How a small helical binder gains and loses ground on a 2'-5' RNA ligase

The target is a 2'-5' RNA ligase from Actinomycetes, and the binder is a 65-residue minibinder. Every structure here is a computer model, and each effect on binding comes from a calculated interface score, not a laboratory measurement.

Target sequence: MEPTQTALIVPIPEAEEAVGRFRASLDRAAGWGVPAHVTVLYPFLPPQQIDEQVLAVLHQTIAGIPRFDVTLTHVGWFGDTVVWLAPQPDRPFRELTTAVWRQFPEAPPYAGAHSDVVPHLTIGHDAAKPMLRHAAKTVAAHLPIRTAVDRVRLIAGTPDISPWGKLCEIPLGATPQAPAGTGFEAATA

Starting binder sequence: MTRREIYELYMRLGQRFFRRFAERYEEEHGIDDEDDEDEMMEEAFDLWDEFAWPLYKRLLAEAER

This is the structural model for those sequences.
Amino acid sequence: MEPTQTALIVPIPEAEEAVGRFRASLDRAAGWGVPAHVTVLYPFLPPQQIDEQVLAVLHQTIAGIPRFDVTLTHVGWFGDTVVWLAPQPDRPFRELTTAVWRQFPEAPPYAGAHSDVVPHLTIGHDAAKPMLRHAAKTVAAHLPIRTAVDRVRLIAGTPDISPWGKLCEIPLGATPQAPAGTGFEAATA
Amino acid sequence: MTRREIYELYMRLGQRFFRRFAERYEEEHGIDDEDDEDEMMEEAFDLWDEFAWPLYKRLLAEAER
Repeated sequence: MEPTQTALIVPIPEAEEAVGRFRASLDRAAGWGVPAHVTVLYPFLPPQQIDEQVLAVLHQTIAGIPRFDVTLTHVGWFGDTVVWLAPQPDRPFRELTTAVWRQFPEAPPYAGAHSDVVPHLTIGHDAAKPMLRHAAKTVAAHLPIRTAVDRVRLIAGTPDISPWGKLCEIPLGATPQAPAGTGFEAATA
Repeated sequence: MTRREIYELYMRLGQRFFRRFAERYEEEHGIDDEDDEDEMMEEAFDLWDEFAWPLYKRLLAEAER
């Protein structure tokens, strides 16, 4: 059976020690085999439309965003039903989403269901409030969690069918050059 | 077992465990406020994570072979 959807995500392996066991109980995406992550764009294009030209545009687009450090700094909530970790700074994630969406306007974030996409790493959703509150409190004791973002992962699968598979990893661009004396050689592909 | 079956079992057994734990905890200690709920959840998750989490990880690893 072929996959029906794709997604662009940034896996955050440094978060797994803090969130992994809670995600297994509280986050449906963990049941699909998706690791702890920040979503860049979901759903992306149907898998059947992912050809070499699409991949080339993705690589070129994502290479235009410099790699960056991020820290998961605090617990956030959507209402009282979704608990997550906030990346700081979150602007590079917003820029990734916008850059991909501009190249692929047929794939709006969350199928156009939301006008403002808040970058986040989900711990749990749609569980009893005391369970979410306990997860929030326990995970907060592991903050801050520092990570370096240098790639986006394209994954494919079908909702509620495990596992989602990796199609490829797409590198971000080089670290931004500081005005005062930091030089970088361009990476070759 | 498939990965989906392992996940569904973990979720289903977990829901049953947490429900029964909460019922027993209320009988033995009472649950009057959020502090009591939080204490109960800490104890319940400590037990669940100690016994169920390592088995879940092992079953998933075996399903990938």

The starting design lays two helices against the target. On the first, Tyr7 touches the target's Gly31, Tyr10 its Ala24, Met11 its Ser25 and Phe18 its Met131. On the second, Glu34, Glu37 and Asp38 all form salt bridges with the target's Arg133. Farther along, Met41 and Phe45 cover a greasy patch around the target's Met131 and His134, Asp49 pairs with its Arg21, and Trp53 and Tyr56 reach its Ala24. The interface is thus part greasy and part charged. Each step below changes the best design so far, called the working design, and it pays to guess before reading on.

What happens when two aromatic residues facing the target's Met131 are exchanged for other aromatics, F18W + F45Y? The variant ranks worse, so the working design stays as it is. Trp18 still touches the target's Met131, but Tyr45 keeps only Phe22 and His134 and loses Met131. Tyr56 also lets go of the target's Ala24. A likely reason is that tyrosine's polar hydroxyl suits this greasy pocket less well than plain phenylalanine, though the two substitutions are not separated.

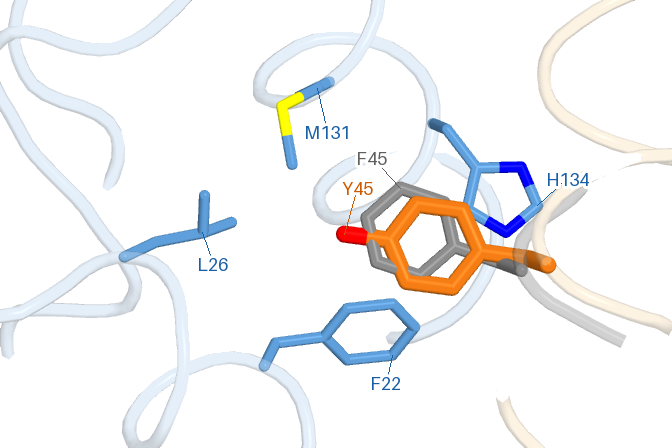
F45Y, with the old side chain in gray, the new one in orange and the target's Phe22, Leu26, Met131 and His134 in blue. Dashes in these pictures mark polar contacts in a single prediction; the text follows the consensus of the predictions, so the two can differ.

Could an aromatic near the target's 160s loop go well with a greasy residue facing Arg133, as in R4Y + E37L? The pair is predicted to bind more weakly, and it is not kept. Tyr4 does settle against the target's Asp160, where Arg4 made only glancing contact. Leu37 still touches the target's Pro130 but has no charge to pair with Arg133, and neighboring Glu34 loses its contact with that arginine too. The lost charge pairing probably outweighs the gain at the loop.

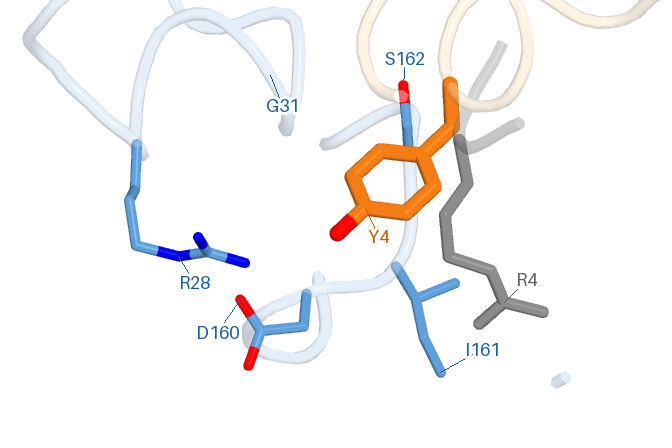
R4Y beside the target's Arg28, Gly31, Asp160, Ile161 and Ser162.

How much do modest changes of shape matter in M11I + F18L + D38E, where each new residue resembles the old one? The modelled interaction gets far weaker, and the working design is unchanged. Before, Met11 touches the target's Ser25, Phe18 its Met131, and Asp38 pairs with its Arg133. The variant has no pose reliable enough to interpret, so the contacts cannot say which substitution does the harm.

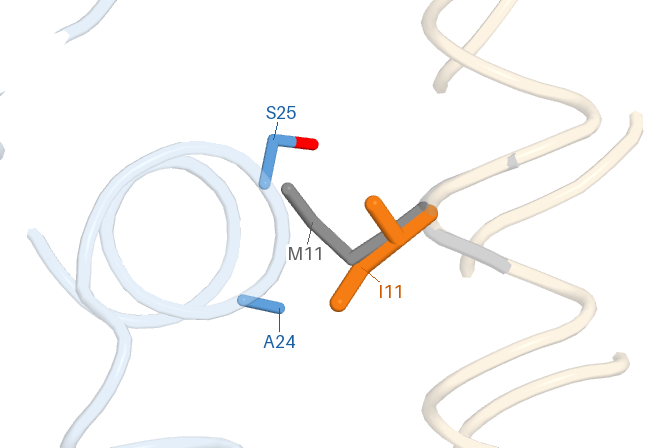
M11I laid onto the earlier design's pose, near the target's Ala24 and Ser25.

And if the second helix swaps an acid for a greasy residue and a large aromatic for an acid, E42L + W53D? Predicted affinity falls sharply, and the variant is dropped. In the working design Glu42 lies against the target's His134, while Trp53 covers Gly20, Arg21 and Ala24. Again the model offers no trustworthy pose. Losing tryptophan's broad surface is a plausible cause, but the pairing with E42L leaves that open.

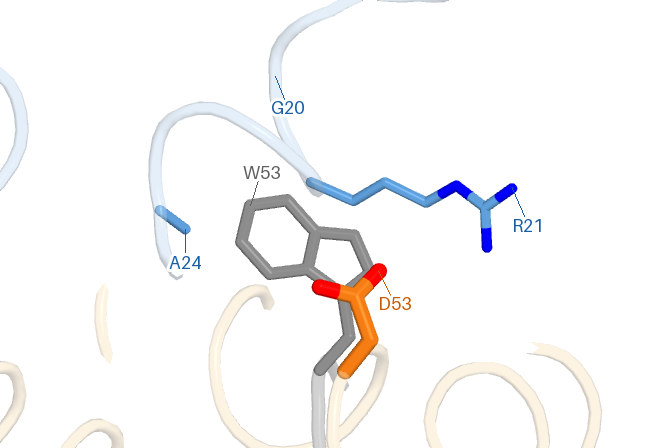
W53D near the target's Gly20, Arg21 and Ala24.

What do two small side chains do, one added where there was none and one replacing a long methionine, in G14S + M41A? This variant ranks better and becomes the working design. Ser14 now touches the target's Ser25, where Gly14 had no steady contact. Ala41 still reaches the target's Pro130, Met131 and His134 despite its size. The binder shifts, bringing Tyr7 to the target's Gly33 and Phe45 to its Leu26. The smaller residue at 41 may allow a closer fit, but the two substitutions share the credit.

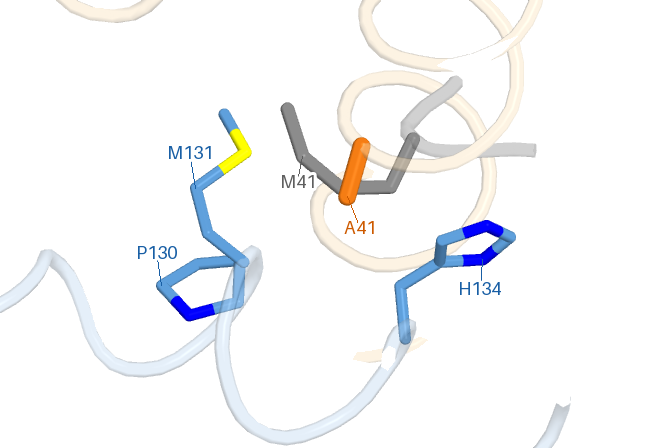
M41A beside the target's Pro130, Met131 and His134.

Does the binder need its acids at neighboring positions 37 and 38, or will E37L + D38Q do? It is predicted to bind worse, and the working design stands. Leu37 keeps the target's Pro130 but gives up the salt bridge with Arg133. Asp38 had paired with both Arg133 and Lys137, whereas Gln38 only brushes Lys137. Glu34 also loses Arg133. The simplest inference is that two basic target residues are left without their acidic partners.

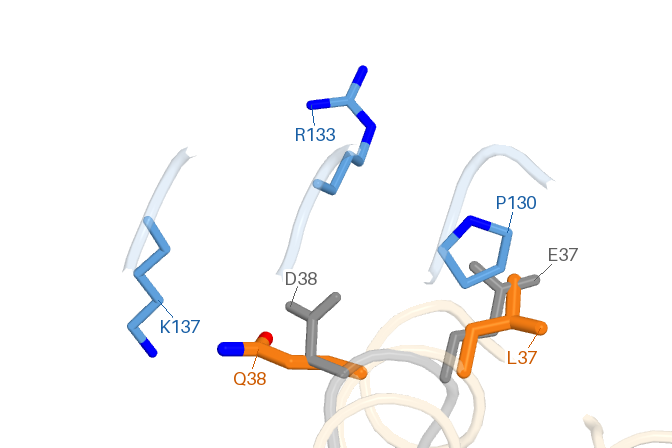
E37L and D38Q near the target's Pro130, Arg133 and Lys137.

Suppose the greasy patch gets a bigger aromatic on one helix and a branched aliphatic on the other, F18W + F45I. Does the fit improve? The modelled interaction becomes weaker, so nothing is carried forward. Trp18 adds the target's Leu26 to its contacts with Ser25 and Met131, but Ile45 loses that same leucine, and Ala41 loses His134. Gln15 gains a hydrogen bond to the backbone of the target's Ser25. Isoleucine's lack of a flat aromatic face may be part of the cost.

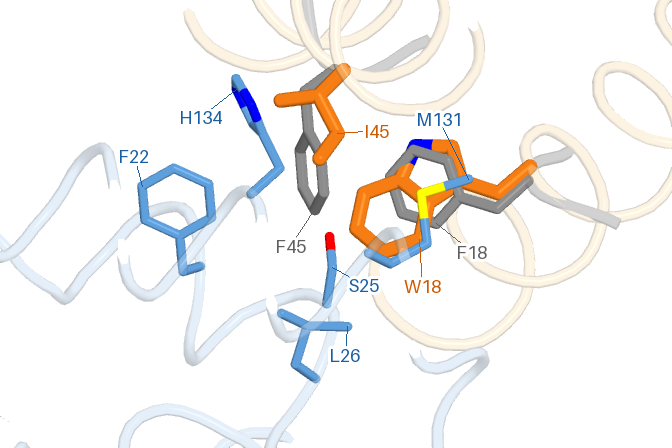
F45I and F18W among the target's Phe22, Ser25, Leu26, Met131 and His134.

What if two aromatics become acids while Phe18 becomes isoleucine, in Y7D + F18I + W53E? The result ranks far worse and is set aside. The binder takes up a different pose. Asp7 leaves the target's Gly31 and Gly33 for Gly20 and Arg21, Glu53 forms a salt bridge with Arg21, and Ile18 has no steady contact. Charge pairing with one arginine apparently does not make up for the lost greasy and aromatic surface.

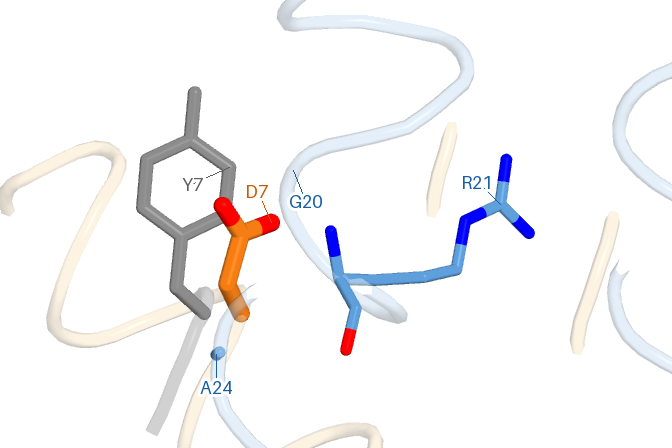
Y7D near the target's Gly20, Arg21 and Ala24, with the old binder laid onto the new pose.

Would a long basic residue in the middle of the first helix work alongside a new aromatic on the second, Y10R + D49F? Predicted affinity decreases by a large margin, and the working design remains. Arg10 still touches the target's Ala24, and Phe49 gains contact with Arg21 and Phe22. Trp48 also hydrogen-bonds to Ser25. Against that, Ser14 loses Ser25 and Tyr56 loses Ala24. A charged side chain is probably a poor match for small, greasy Ala24, but these contacts hardly explain so large a drop.

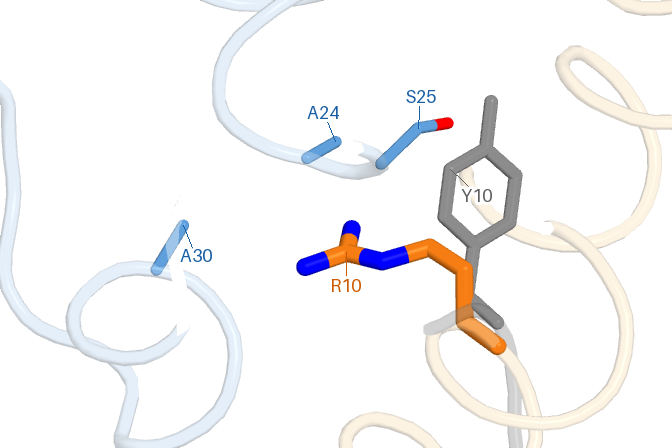
Y10R near the target's Ala24, Ser25 and Ala30.

Can neutral residues stand in for the acids at 37 and 38 if they are still able to hydrogen-bond, as in E37Q + D38Y? The variant is expected to bind more weakly and goes no further. Gln37 keeps the target's Pro130 and hydrogen-bonds to Arg133, while Tyr38 rests against His134 and Lys137. Gln15 gains a bond to the backbone of Ser25, but Glu34 loses Arg133. Contact survives and full charge pairing does not, which is a reasonable explanation for the result.

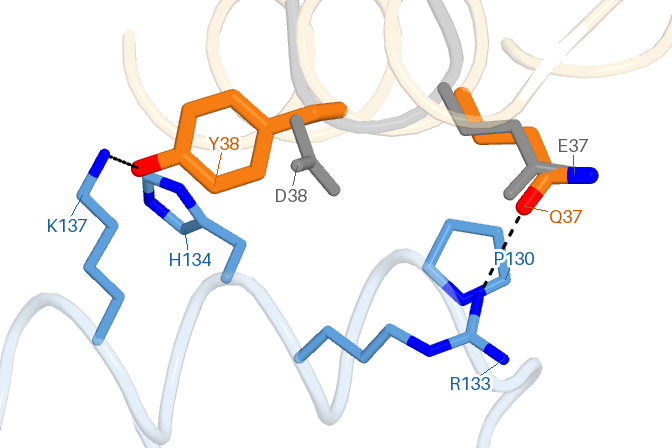
E37Q and D38Y beside the target's Pro130, Arg133, His134 and Lys137.

What follows from making the first helix greasier near its start, with Y7L + E8L? It ranks about the same, so the working design is retained. Leu7 holds the target's Gly31 but not Gly33. Leu8 grazes Gly31, where Glu8 had grazed Asp160. Gln15 picks up a hydrogen bond to the backbone of Ser25. The small loss and small gain may roughly cancel.

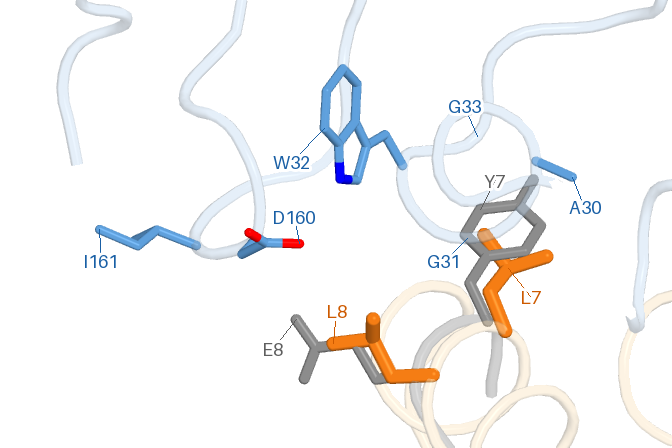
Y7L and E8L near the target's Ala30, Gly31, Trp32, Gly33, Asp160 and Ile161.

Does arginine at position 10 fare differently when its partner is a polar ring at 18, in Y10R + F18H? The pair is predicted to bind much worse, and it is rejected. The binder shifts. Arg10 hydrogen-bonds to the backbone of the target's Ala24 and Asp27, and His18 to Ser25 while still touching Met131. Tyr7 gains Trp32, Asp160 and Ile161 but leaves Gly33, and both Met11 and Ser14 lose Ser25. New polar contacts do not rescue the design, perhaps because both swaps put polarity where greasy surface had been.

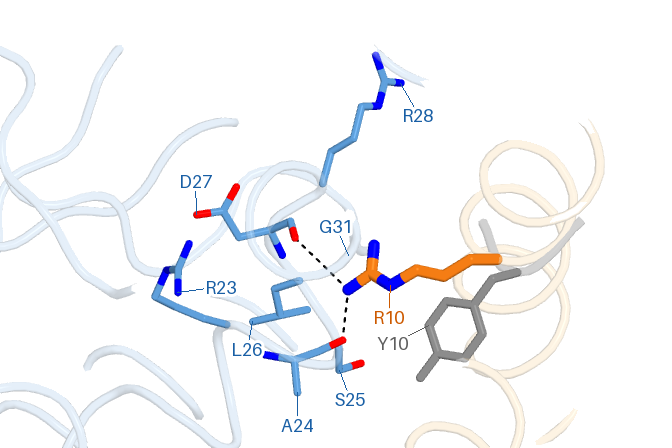
Y10R among the target's Arg23, Ala24, Ser25, Leu26, Asp27, Arg28 and Gly31, with the old binder laid onto the new pose.

What if an arginine gives way to an aromatic by the 160s loop while an aromatic gives way to arginine one turn along, R4F + Y7R? The modelled interaction gets stronger, and this becomes the working design. Phe4 keeps the target's Ser162 and Pro163 and adds Ile161. Arg7 holds the same two glycines, Gly31 and Gly33, that Tyr7 did, and Met11 gains Ala24. Phenylalanine's greasy ring plausibly suits Ile161 and Pro163, though the pair is tested only together.

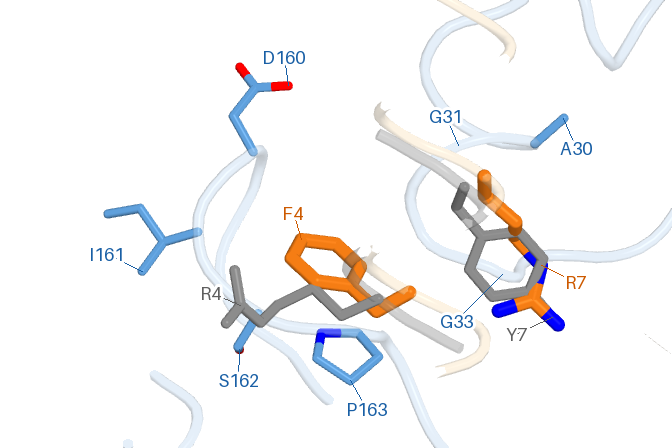
R4F and Y7R near the target's Ala30, Gly31, Gly33, Asp160, Ile161, Ser162 and Pro163.

Does a hydroxyl on the new ring help, if Glu42 is also shortened, in F4Y + E42D? Predicted binding is essentially unchanged, and the working design is kept. Tyr4 holds the loop, adds the target's Trp32 and hydrogen-bonds to the backbone of Ile161. Asp42 stays on His134, now with a hydrogen bond, and pairs with Lys137. Ala41 loses His134. The extra contacts bring no predicted benefit, and the model does not show why.

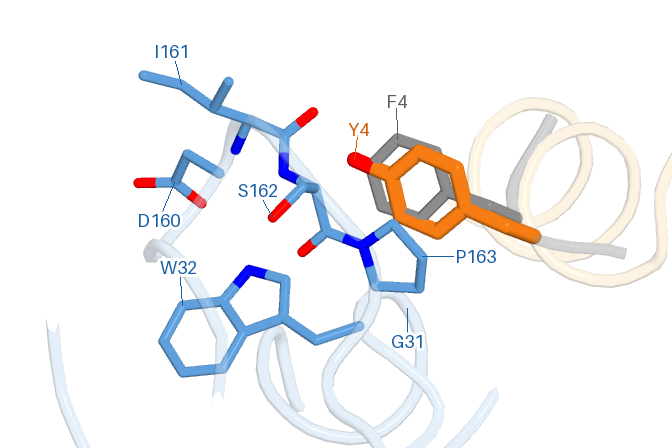
F4Y beside the target's Gly31, Trp32, Asp160, Ile161, Ser162 and Pro163.

Is tyrosine's hydroxyl needed at position 10, or will E8L + Y10F serve? The two designs rank about level, so no change is made. Phe10 rests on the target's Ala24 just as Tyr10 did, and Leu8 makes firmer contact with Gly31. Trp48 gains a hydrogen bond to Ser25 and Trp53 gains Ala24, while Met11 loses Ala24. The ring seems to matter more here than its hydroxyl.

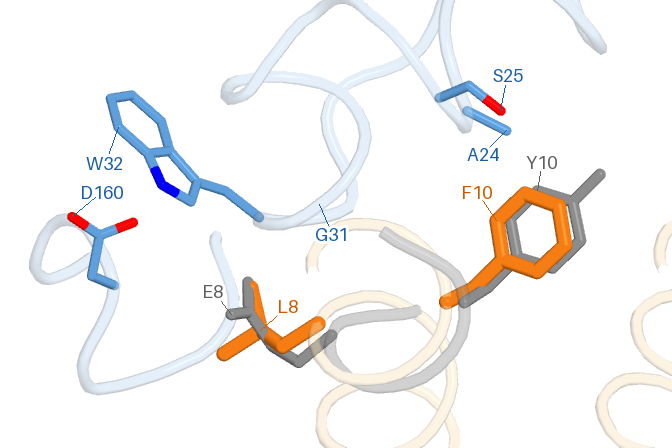
Y10F and E8L near the target's Ala24, Ser25, Gly31, Trp32 and Asp160.

What becomes of the interface when three acids turn neutral but stay polar, E8Q + E34Q + D49S? This variant is predicted to bind more tightly and replaces the working design. Gln8 hydrogen-bonds to the backbone of the target's Gly31, which Glu8 had only grazed. Gln34 keeps touching Arg133 without the salt bridge, and Ser49 trades its salt bridge with Arg21 for a hydrogen bond. Phe4 gains Trp32, Met11 swaps Ala24 for Arg28, Phe18 regains Ser25, and Asp38 loses Lys137. The new bond at Gly31 may help, but no single substitution can be credited.

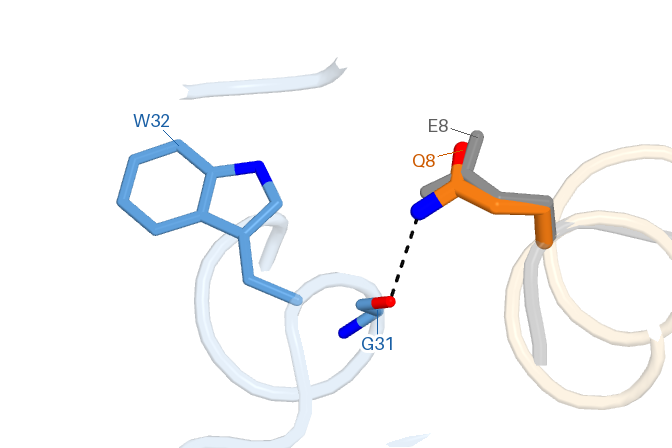
E8Q near the target's Gly31 and Trp32.

Can the second helix take more bulk beside the greasy patch, with E42Y + A44V? It comes out about even, and the working design stands. Tyr42 stays against the target's His134, as Glu42 did, and Val44 makes firmer contact with Met131. That added contact earns no clear predicted gain, and the contacts do not show why.

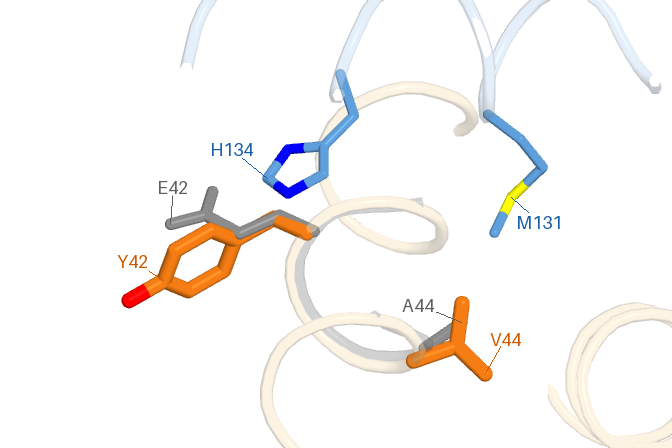
E42Y and A44V beside the target's Met131 and His134.

The best design overall is therefore the one reached with E8Q + E34Q + D49S, which also carries G14S + M41A and R4F + Y7R. It ranks far better than the starting design.

Final binder sequence: MTRFEIRQLYMRLSQRFFRRFAERYEEEHGIDDQDDEDEMAEEAFDLWSEFAWPLYKRLLAEAER

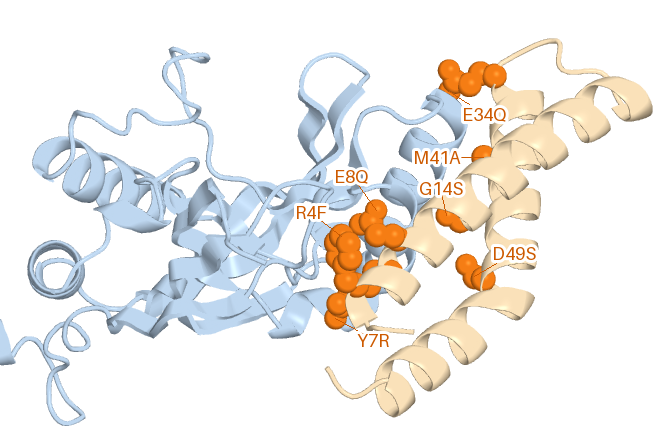
The whole final complex, with the target in pale blue, the binder in pale orange and the side chains that differ from the start as orange spheres.

What does this target want from a binder? The predictions favor greasy, aromatic residues at the core. Phe18 and Phe45 cover the target's Met131 and its neighbors, and every replacement tried at either position ranks worse, though always in company with other changes. Position 10 favors an aromatic ring against Ala24: phenylalanine is tolerated, while arginine appears in two much weaker variants. Trp53 is best left alone, since both variants that put an acid there fall far behind. By the 160s loop, an aromatic at position 4 suits Ile161 and Pro163, but it did not rescue a variant that also lost Glu37.

Charge matters most around the target's Arg133. The predictions favor keeping Glu37 and Asp38, as every variant that alters them ranks worse, although neither is changed alone. Acids are not needed everywhere: positions 8, 34 and 49 accept neutral polar residues within a stronger combination. Small residues at 14 and 41 also belong to a favorable pair, while positions 7 and 42 tolerate several kinds of side chain, depending on what changes with them. The things to avoid are acids in place of the aromatics at 7 and 53, arginine at 10, and the loss of acids facing Arg133. A new contact alone is no guarantee of a better prediction.